# Reading a minibinder's interface with a Knr4/Smi1-like domain

An arginine on one of the target's strands sits in the middle of this site, a positive charge among aspartates, glutamates and aromatic rings. The target is a Knr4/Smi1-like domain-containing protein, and the binder is a helical minibinder of 74 residues. All structures and binding outcomes here are computed, with no measurements behind them.

Target sequence: MFDFLKNCVVADESIKSDQTPIFYPLKSEEIEEAEDLLKMKFPKELKNFYKEIGYGFLEASSKFFFNRFMDPFSVVDFRLRQDIYEYNPNIDGVDDEESLVFFEVTELSFLTIKFKQANELGQCPIYSEDEKIADSLEEFLIKMGENPDYYI

Starting binder: MREFQRIFRALLHFRYAAMTGDEEAQDHILRILIEVLGDPEELAEAIMEELDSSDEEQYEEILRRLRRAQAEMQ

The binder's helix 1 makes most of the starting contacts, while helix 2 rests against the target loop carrying Asp83, Ile84 and Tyr87. Each candidate is built on the best design so far and compared with it.

## The acidic patch around target Asp83

The R9A and I32V candidate seemingly has lower predicted affinity than the starting design. Binder Arg9 forms salt bridges with target Asp77 and Asp83 and a hydrogen bond with Ser74, whereas alanine only grazes the site. Binder Val32 still rests on target Asp83 and Ile84, so the missing arginine is the likelier cause.

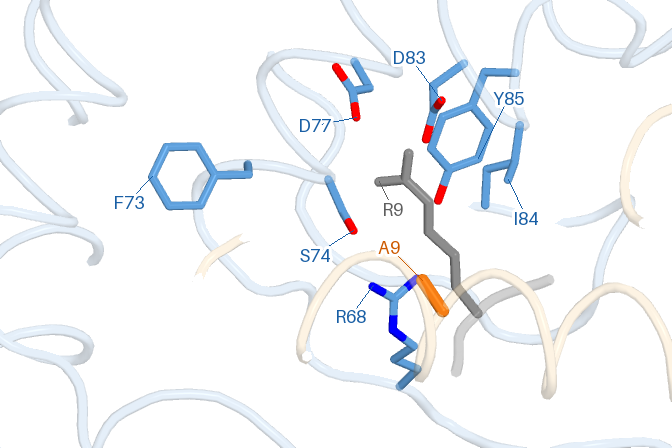
R9A near target Arg68, Ser74, Asp77 and Asp83, with the old side chain in gray, the new one in orange and target residues in blue. Throughout, dashed lines are the polar contacts of just the one model drawn; only those that persist from model to model count as bonds in the text.

When you put R6F into the binder, predicted affinity falls. Binder Arg6 pairs with target Asp83, which an uncharged ring cannot do. The phenylalanine has no reliably modelled position, so the lost salt bridge is a plausible explanation, but I can't say what the ring does instead.

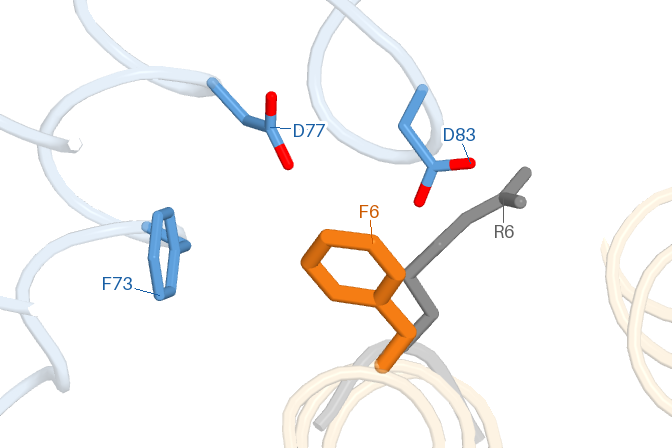
R6F beside target Phe73, Asp77 and Asp83.

## The aromatic surface under helix 1

With F8Q and Y16V in place, predicted binding is far stronger than for the starting design. Binder Gln8 keeps the phenylalanine's contact with target Phe57 and adds a hydrogen bond to target Tyr24, against which binder Phe4 now settles. Binder Val16 gives up the tyrosine's contact with target Leu108 but stays on Phe66 and Glu107. The new hydrogen bond, the smaller side chain or both could be responsible. Both replacements are carried forward.

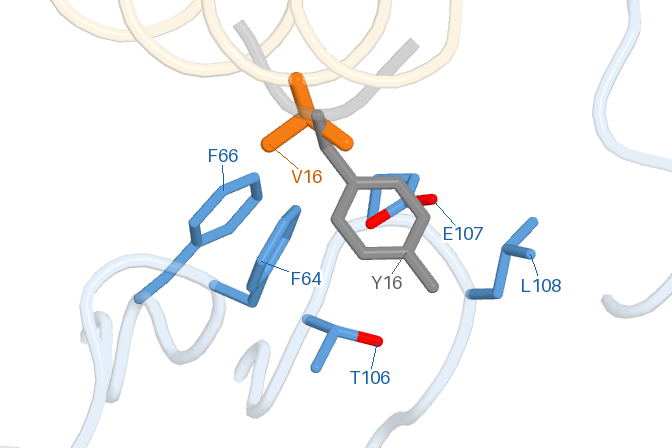
Y16V among target Phe64, Phe66, Glu107 and Leu108.

## Around target Ile84 and Arg68

The next candidate carries A10D and I29T, and the predicted outcome is a large decline in binding. Binder Ala10 just brushes target Ile84, while aspartate there brings a negative charge close to target Asp83. On binder helix 2, Thr29 still meets target Ile84, with a more polar surface than isoleucine offers. Charge repulsion and poorer hydrophobic packing may both contribute.

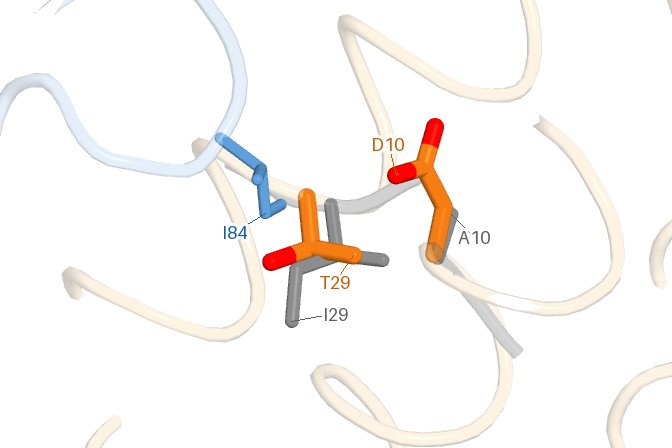
I29T and A10D around target Ile84.

My guess, going by the prediction, is that R9H with M19F greatly weakens binding. Binder His9 hydrogen-bonds to target Arg68, Tyr85 and Glu104, but lacks the arginine's links to Ser74, Asp77 and Asp83. Binder Phe19 lies against target Phe64, as the methionine does. The new hydrogen bonds appear to be a poor trade for charge pairing, although the ring at position 19 may share the blame.

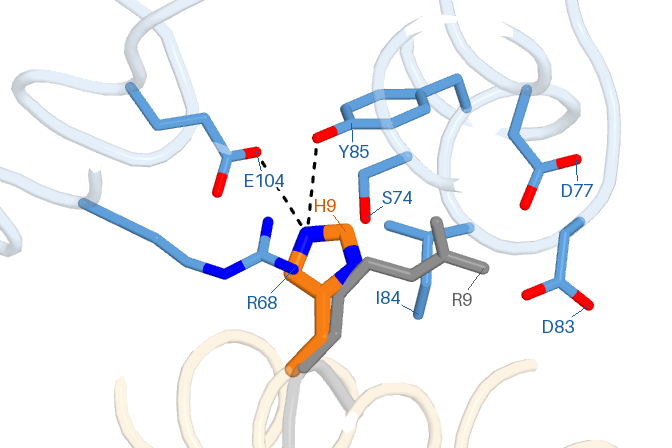
R9H with target Arg68, Asp77, Asp83, Tyr85 and Glu104.

Try R6A with R9S, and binding drops, per the model. Binder Ala6 loses the salt bridge to target Asp83. Binder Ser9 hydrogen-bonds to target Arg68 but leaves the aspartates unpaired, and binder Gln8 lets go of target Tyr24. Fresh contacts near the binder's N-terminus, including Phe4 against target Tyr55, apparently cannot make up for removing both positive charges.

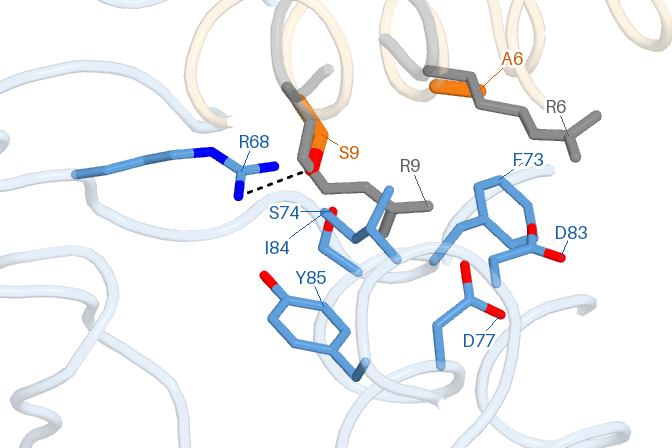
R9S and R6A near target Arg68, Ser74, Asp77 and Asp83.

## Target Tyr24, Phe64 and Phe66

The Q8E and M19Q candidate appears to have lower computed affinity than the best design so far. Binder Glu8 stays on target Phe57 but lacks the glutamine's hydrogen bond to Tyr24, and binder Gln19 loses the methionine's hold on target Phe64. Binder Phe4 and Arg15 also disengage from target Tyr24 and Lys63, respectively. With losses toward both ends of helix 1, neither replacement can be singled out.

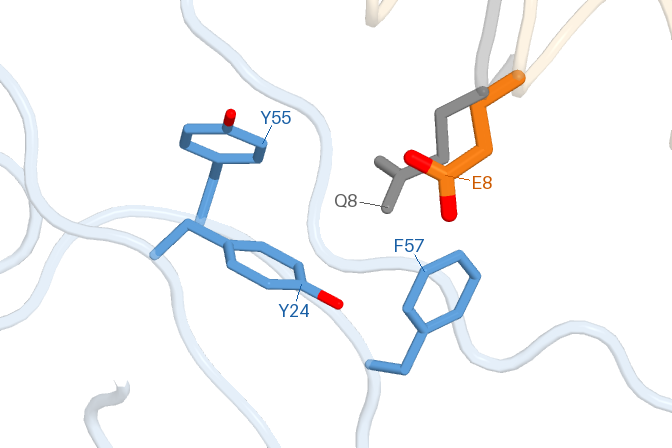
Q8E beside target Tyr24, Tyr55 and Phe57.

When you put V16A into the binder, predicted affinity rises. Alanine touches the same target residues as valine, Phe66 and Glu107, so the contacts alone don't explain the gain. My inference is that space is tight here and a methyl group fills it well enough. Alanine also suits a helix better than beta-branched valine does. Ala16 joins Gln8 in the best design so far.

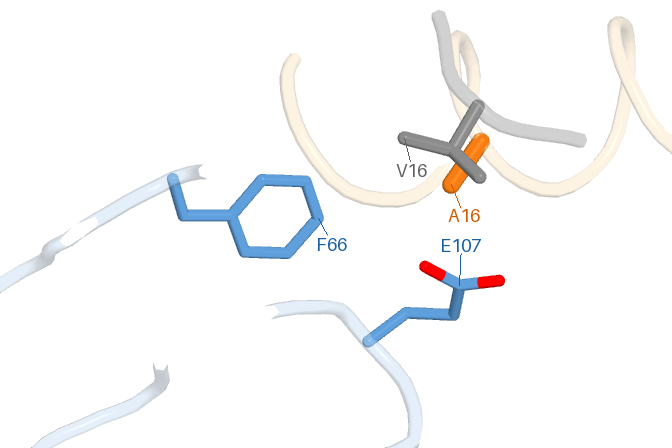
V16A against target Phe66 and Glu107.

## Polar contacts along helix 1

With Q5V and R9E in place, modelled binding is far weaker than for the best design so far. Binder Glu9 gains a salt bridge to target Arg68 and keeps the hydrogen bond to Ser74, but it also sits near target Asp71, Asp77 and Asp83. Those acids probably matter more than the favorable arginine. Binder Val5 stays against target Tyr55 and Asp71 while losing the glutamine's hydrogen bond to Glu30, which may add to the cost.

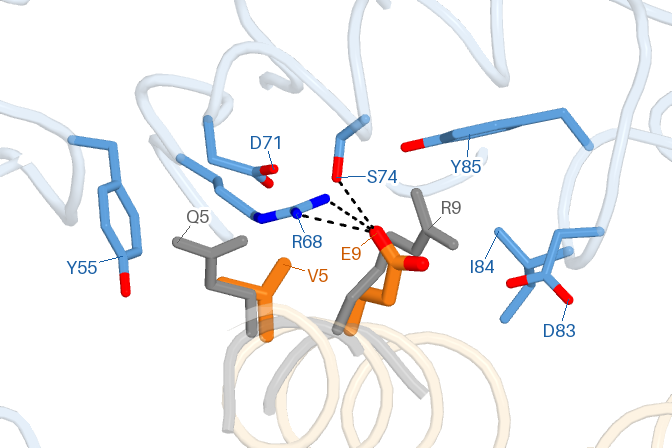
R9E and Q5V with target Tyr55, Arg68, Asp71 and Asp83.

The replacement R2N is made on its own, and the predicted outcome is essentially no change. Binder Arg2 forms a salt bridge with target Glu30, whereas asparagine only skims Glu13 and Glu30. The pairing of binder Glu49 with target Lys16 disappears too. These outlying salt bridges seem to be worth little, perhaps because water competes for them. The best design so far keeps Arg2.

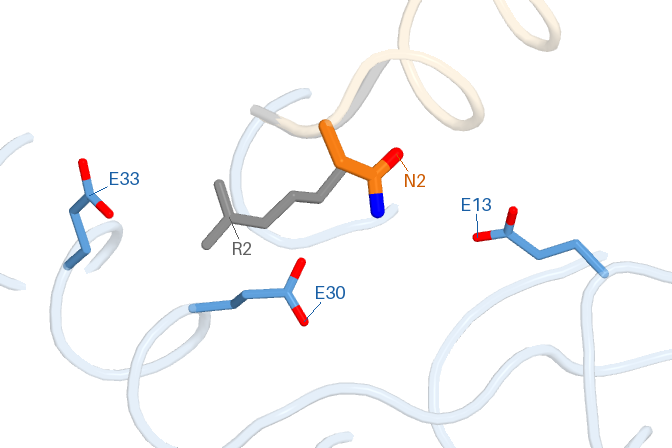
R2N near target Glu13, Glu30 and Glu33.

My reading of the prediction is that R15K leaves binding about unchanged. Binder Arg15 donates a hydrogen bond to the backbone of target Lys63, while lysine keeps the charge but finds no lasting partner. That hydrogen bond therefore looks dispensable. With nothing gained, Arg15 stays.

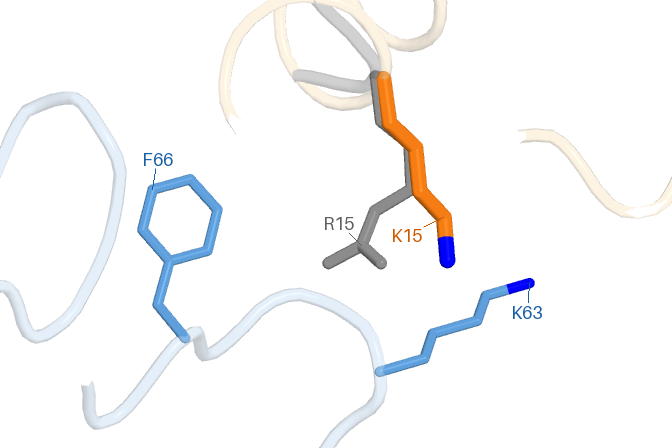
R15K beside target Lys63 and Phe66.

## Between target Phe66 and Ile84

Try R9I with I32V, and binding drops sharply, per the model. Binder Ile9 lies against target Arg68 and Ile84 but makes none of the arginine's polar bonds, and binder Gln8 comes away from target Tyr24 and Phe57. Binder Val32 again keeps its contacts with target Asp83 and Ile84. Hydrophobic bulk seems no substitute for charge at position 9, though I32V is never tested alone.

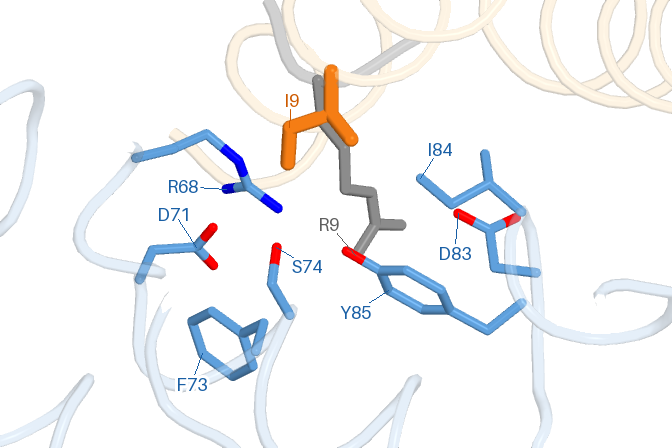
R9I among target Arg68, Ser74, Asp83 and Ile84.

The A10I and A16F candidate seemingly has far lower predicted affinity than the best design so far. Binder Ile10 makes fuller contact with target Ile84 than alanine does, and binder Phe16 still meets target Phe66 and Glu107. Farther along the helix, however, binder Phe4 and Gln8 both lose target Tyr24. I suspect that extra bulk at one or both positions shifts how the helix sits.

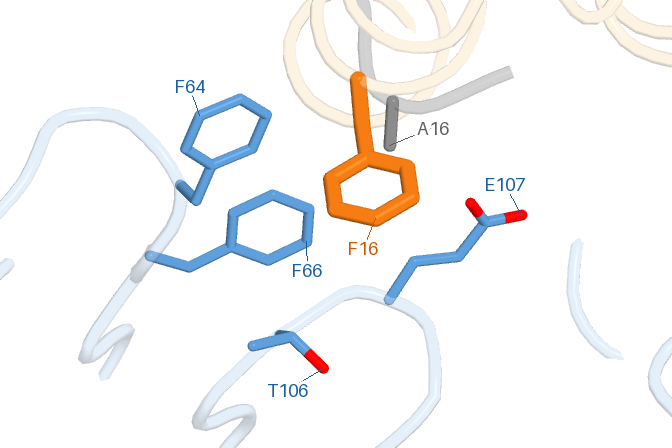
A16F with target Phe64, Phe66, Thr106 and Glu107.

When you put H13R and R15D into the binder, computed affinity falls. Binder Arg13 keeps the histidine's packing on target Phe66, Ile84 and Glu107, turns the hydrogen bond with Glu104 into a salt bridge, and reaches Tyr85 and the Glu107 backbone. Binder Asp15 loses the target Lys63 backbone, but so does lysine, without a penalty. The contacts leave this result unclear: the cost could lie in the larger residue at 13, the negative charge at 15, or the accompanying loss of the bond from binder Gln8 to target Tyr24.

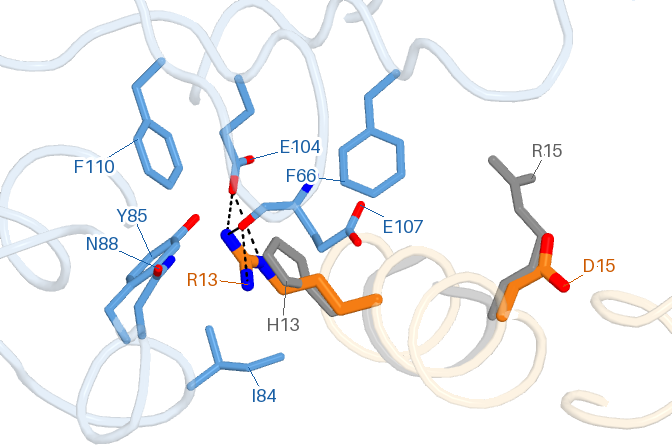
H13R and R15D with target Phe66, Ile84, Tyr85, Glu104 and Glu107.

With L12D and I29L in place, predicted binding is far weaker than for the best design so far. Binder Leu12 nestles against target Phe57 and Phe66. Aspartate gains a salt bridge to target Arg68, but abandons Phe57 and puts a charge against Phe66, where shedding its water is probably costly. Binder Leu29 preserves the contact with target Ile84, making position 12 the stronger suspect.

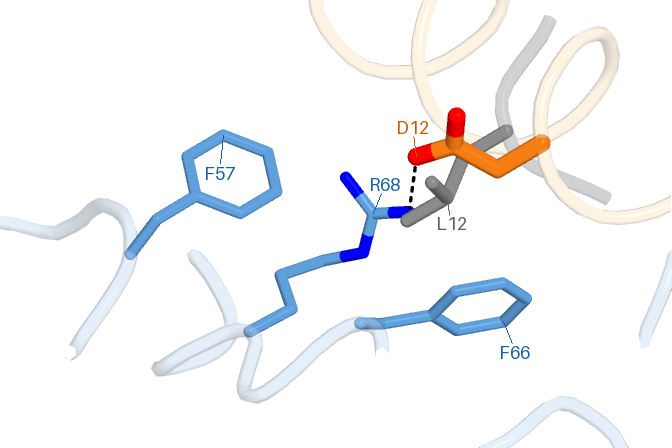
L12D beside target Phe57, Phe66 and Arg68.

The replacement R9Y is made alone, and the predicted outcome is a steep decline. Tyrosine leans on target Arg68 and Ile84 without reproducing the salt bridges to Asp77 and Asp83 or the hydrogen bond to Ser74. Binder Gln8 also loses its bond to target Tyr24. This candidate isolates position 9, and it supports the inference that the site needs arginine's combination of reach and positive charge.

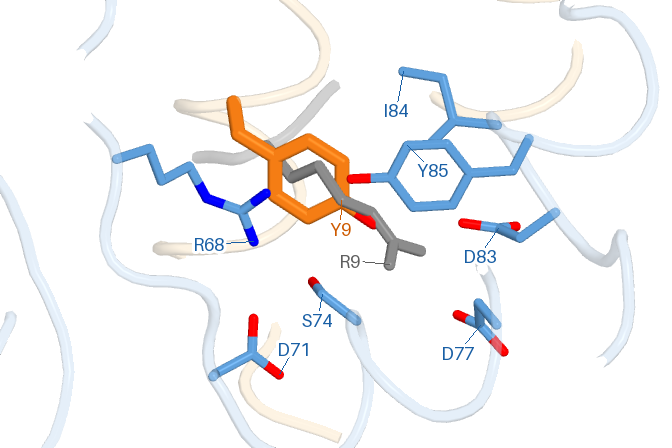
R9Y among target Arg68, Ser74, Asp77, Asp83 and Ile84.

My expectation from the model is that L12F with E49G weakens binding considerably. Binder Phe12 touches target Phe57 and Phe66 as leucine does, but binder Arg9 loses target Tyr85 and binder Ala16 loses target Phe66, which hints at crowding. On binder helix 3, Gly49 removes the salt bridge to target Lys16 and may loosen the helix. That bridge also vanishes with R2N at no evident cost, so crowding or flexibility seems the better explanation.

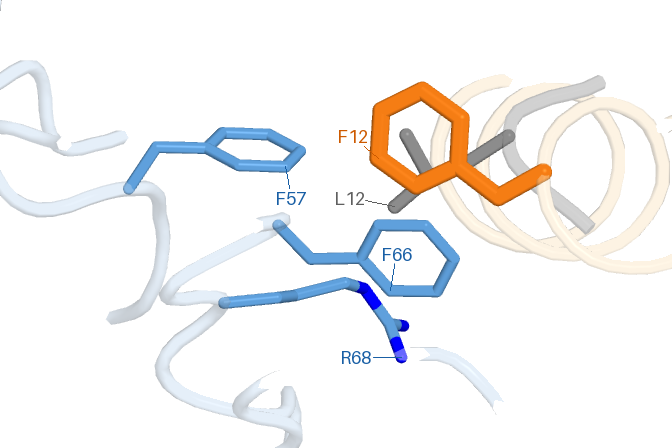
L12F against target Phe57, Phe66 and Arg68.

## The binder's N-terminus and helix 2

Try M1S with H28R, and binding rises, per the model. Binder Met1 rests on target Phe73, whereas Ser1 hydrogen-bonds to target Glu13 through both its backbone and its side chain. Binder Arg2 takes over the contact with target Phe73 and pairs with Glu33. Binder Arg28 stays on target Tyr87 but loses the histidine's hydrogen bond to the Asp83 backbone. The gain could come from the rearranged N-terminus, from added positive charge near an acidic loop, or from both. Both replacements are kept.

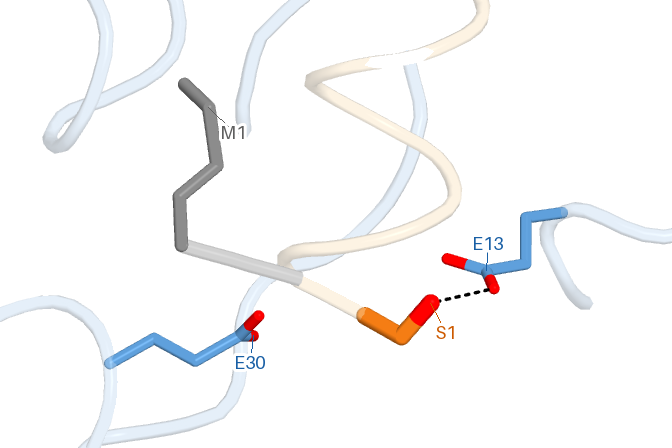
M1S near target Glu13 and Glu30, with the old binder laid onto the new pose.

## The interface as a whole

The best design overall carries M1S, F8Q, Y16A and H28R. It is predicted to bind far better than the starting design, and its interface is modelled with confidence.

Final binder: SREFQRIQRALLHFRAAAMTGDEEAQDRILRILIEVLGDPEELAEAIMEELDSSDEEQYEEILRRLRRAQAEMQ

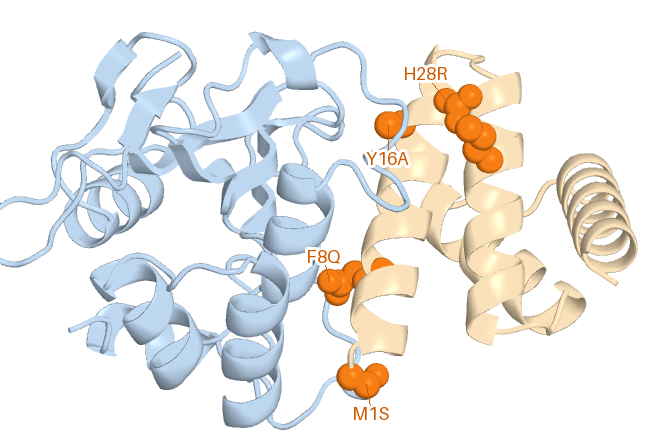
The whole final complex, with the target in pale blue, the binder in pale orange and side chains that differ from the start as orange spheres.

The predictions favor a helix that offers positive charge to the target's aspartates and moderately sized hydrophobic groups to its phenylalanines. Binder Arg9 has the strongest support, since it engages target Ser74, Asp77 and Asp83 and every candidate that replaces it fares worse. Binder Arg6 reinforces it at target Asp83. Binder position 16, facing target Phe66 and Glu107, does best with a small residue, alanine.

Evidence from paired replacements is less direct. On the binder, it favors leucine at 12 against target Phe57 and Phe66, a neutral amide at 8 for target Tyr24, and alanine at 10 beside target Ile84. It also supports keeping binder His13 and Met19, and taking Ser1 together with Arg28. Binder positions 2 and 15 look more forgiving, accepting asparagine and lysine, respectively.

The predictions argue against acidic residues at binder positions 9, 10 and 12, even where they can pair with target Arg68. They also disfavor the candidates that add bulk at 10, 12 or 16, where a side chain can keep its own contacts while others along the helix are lost.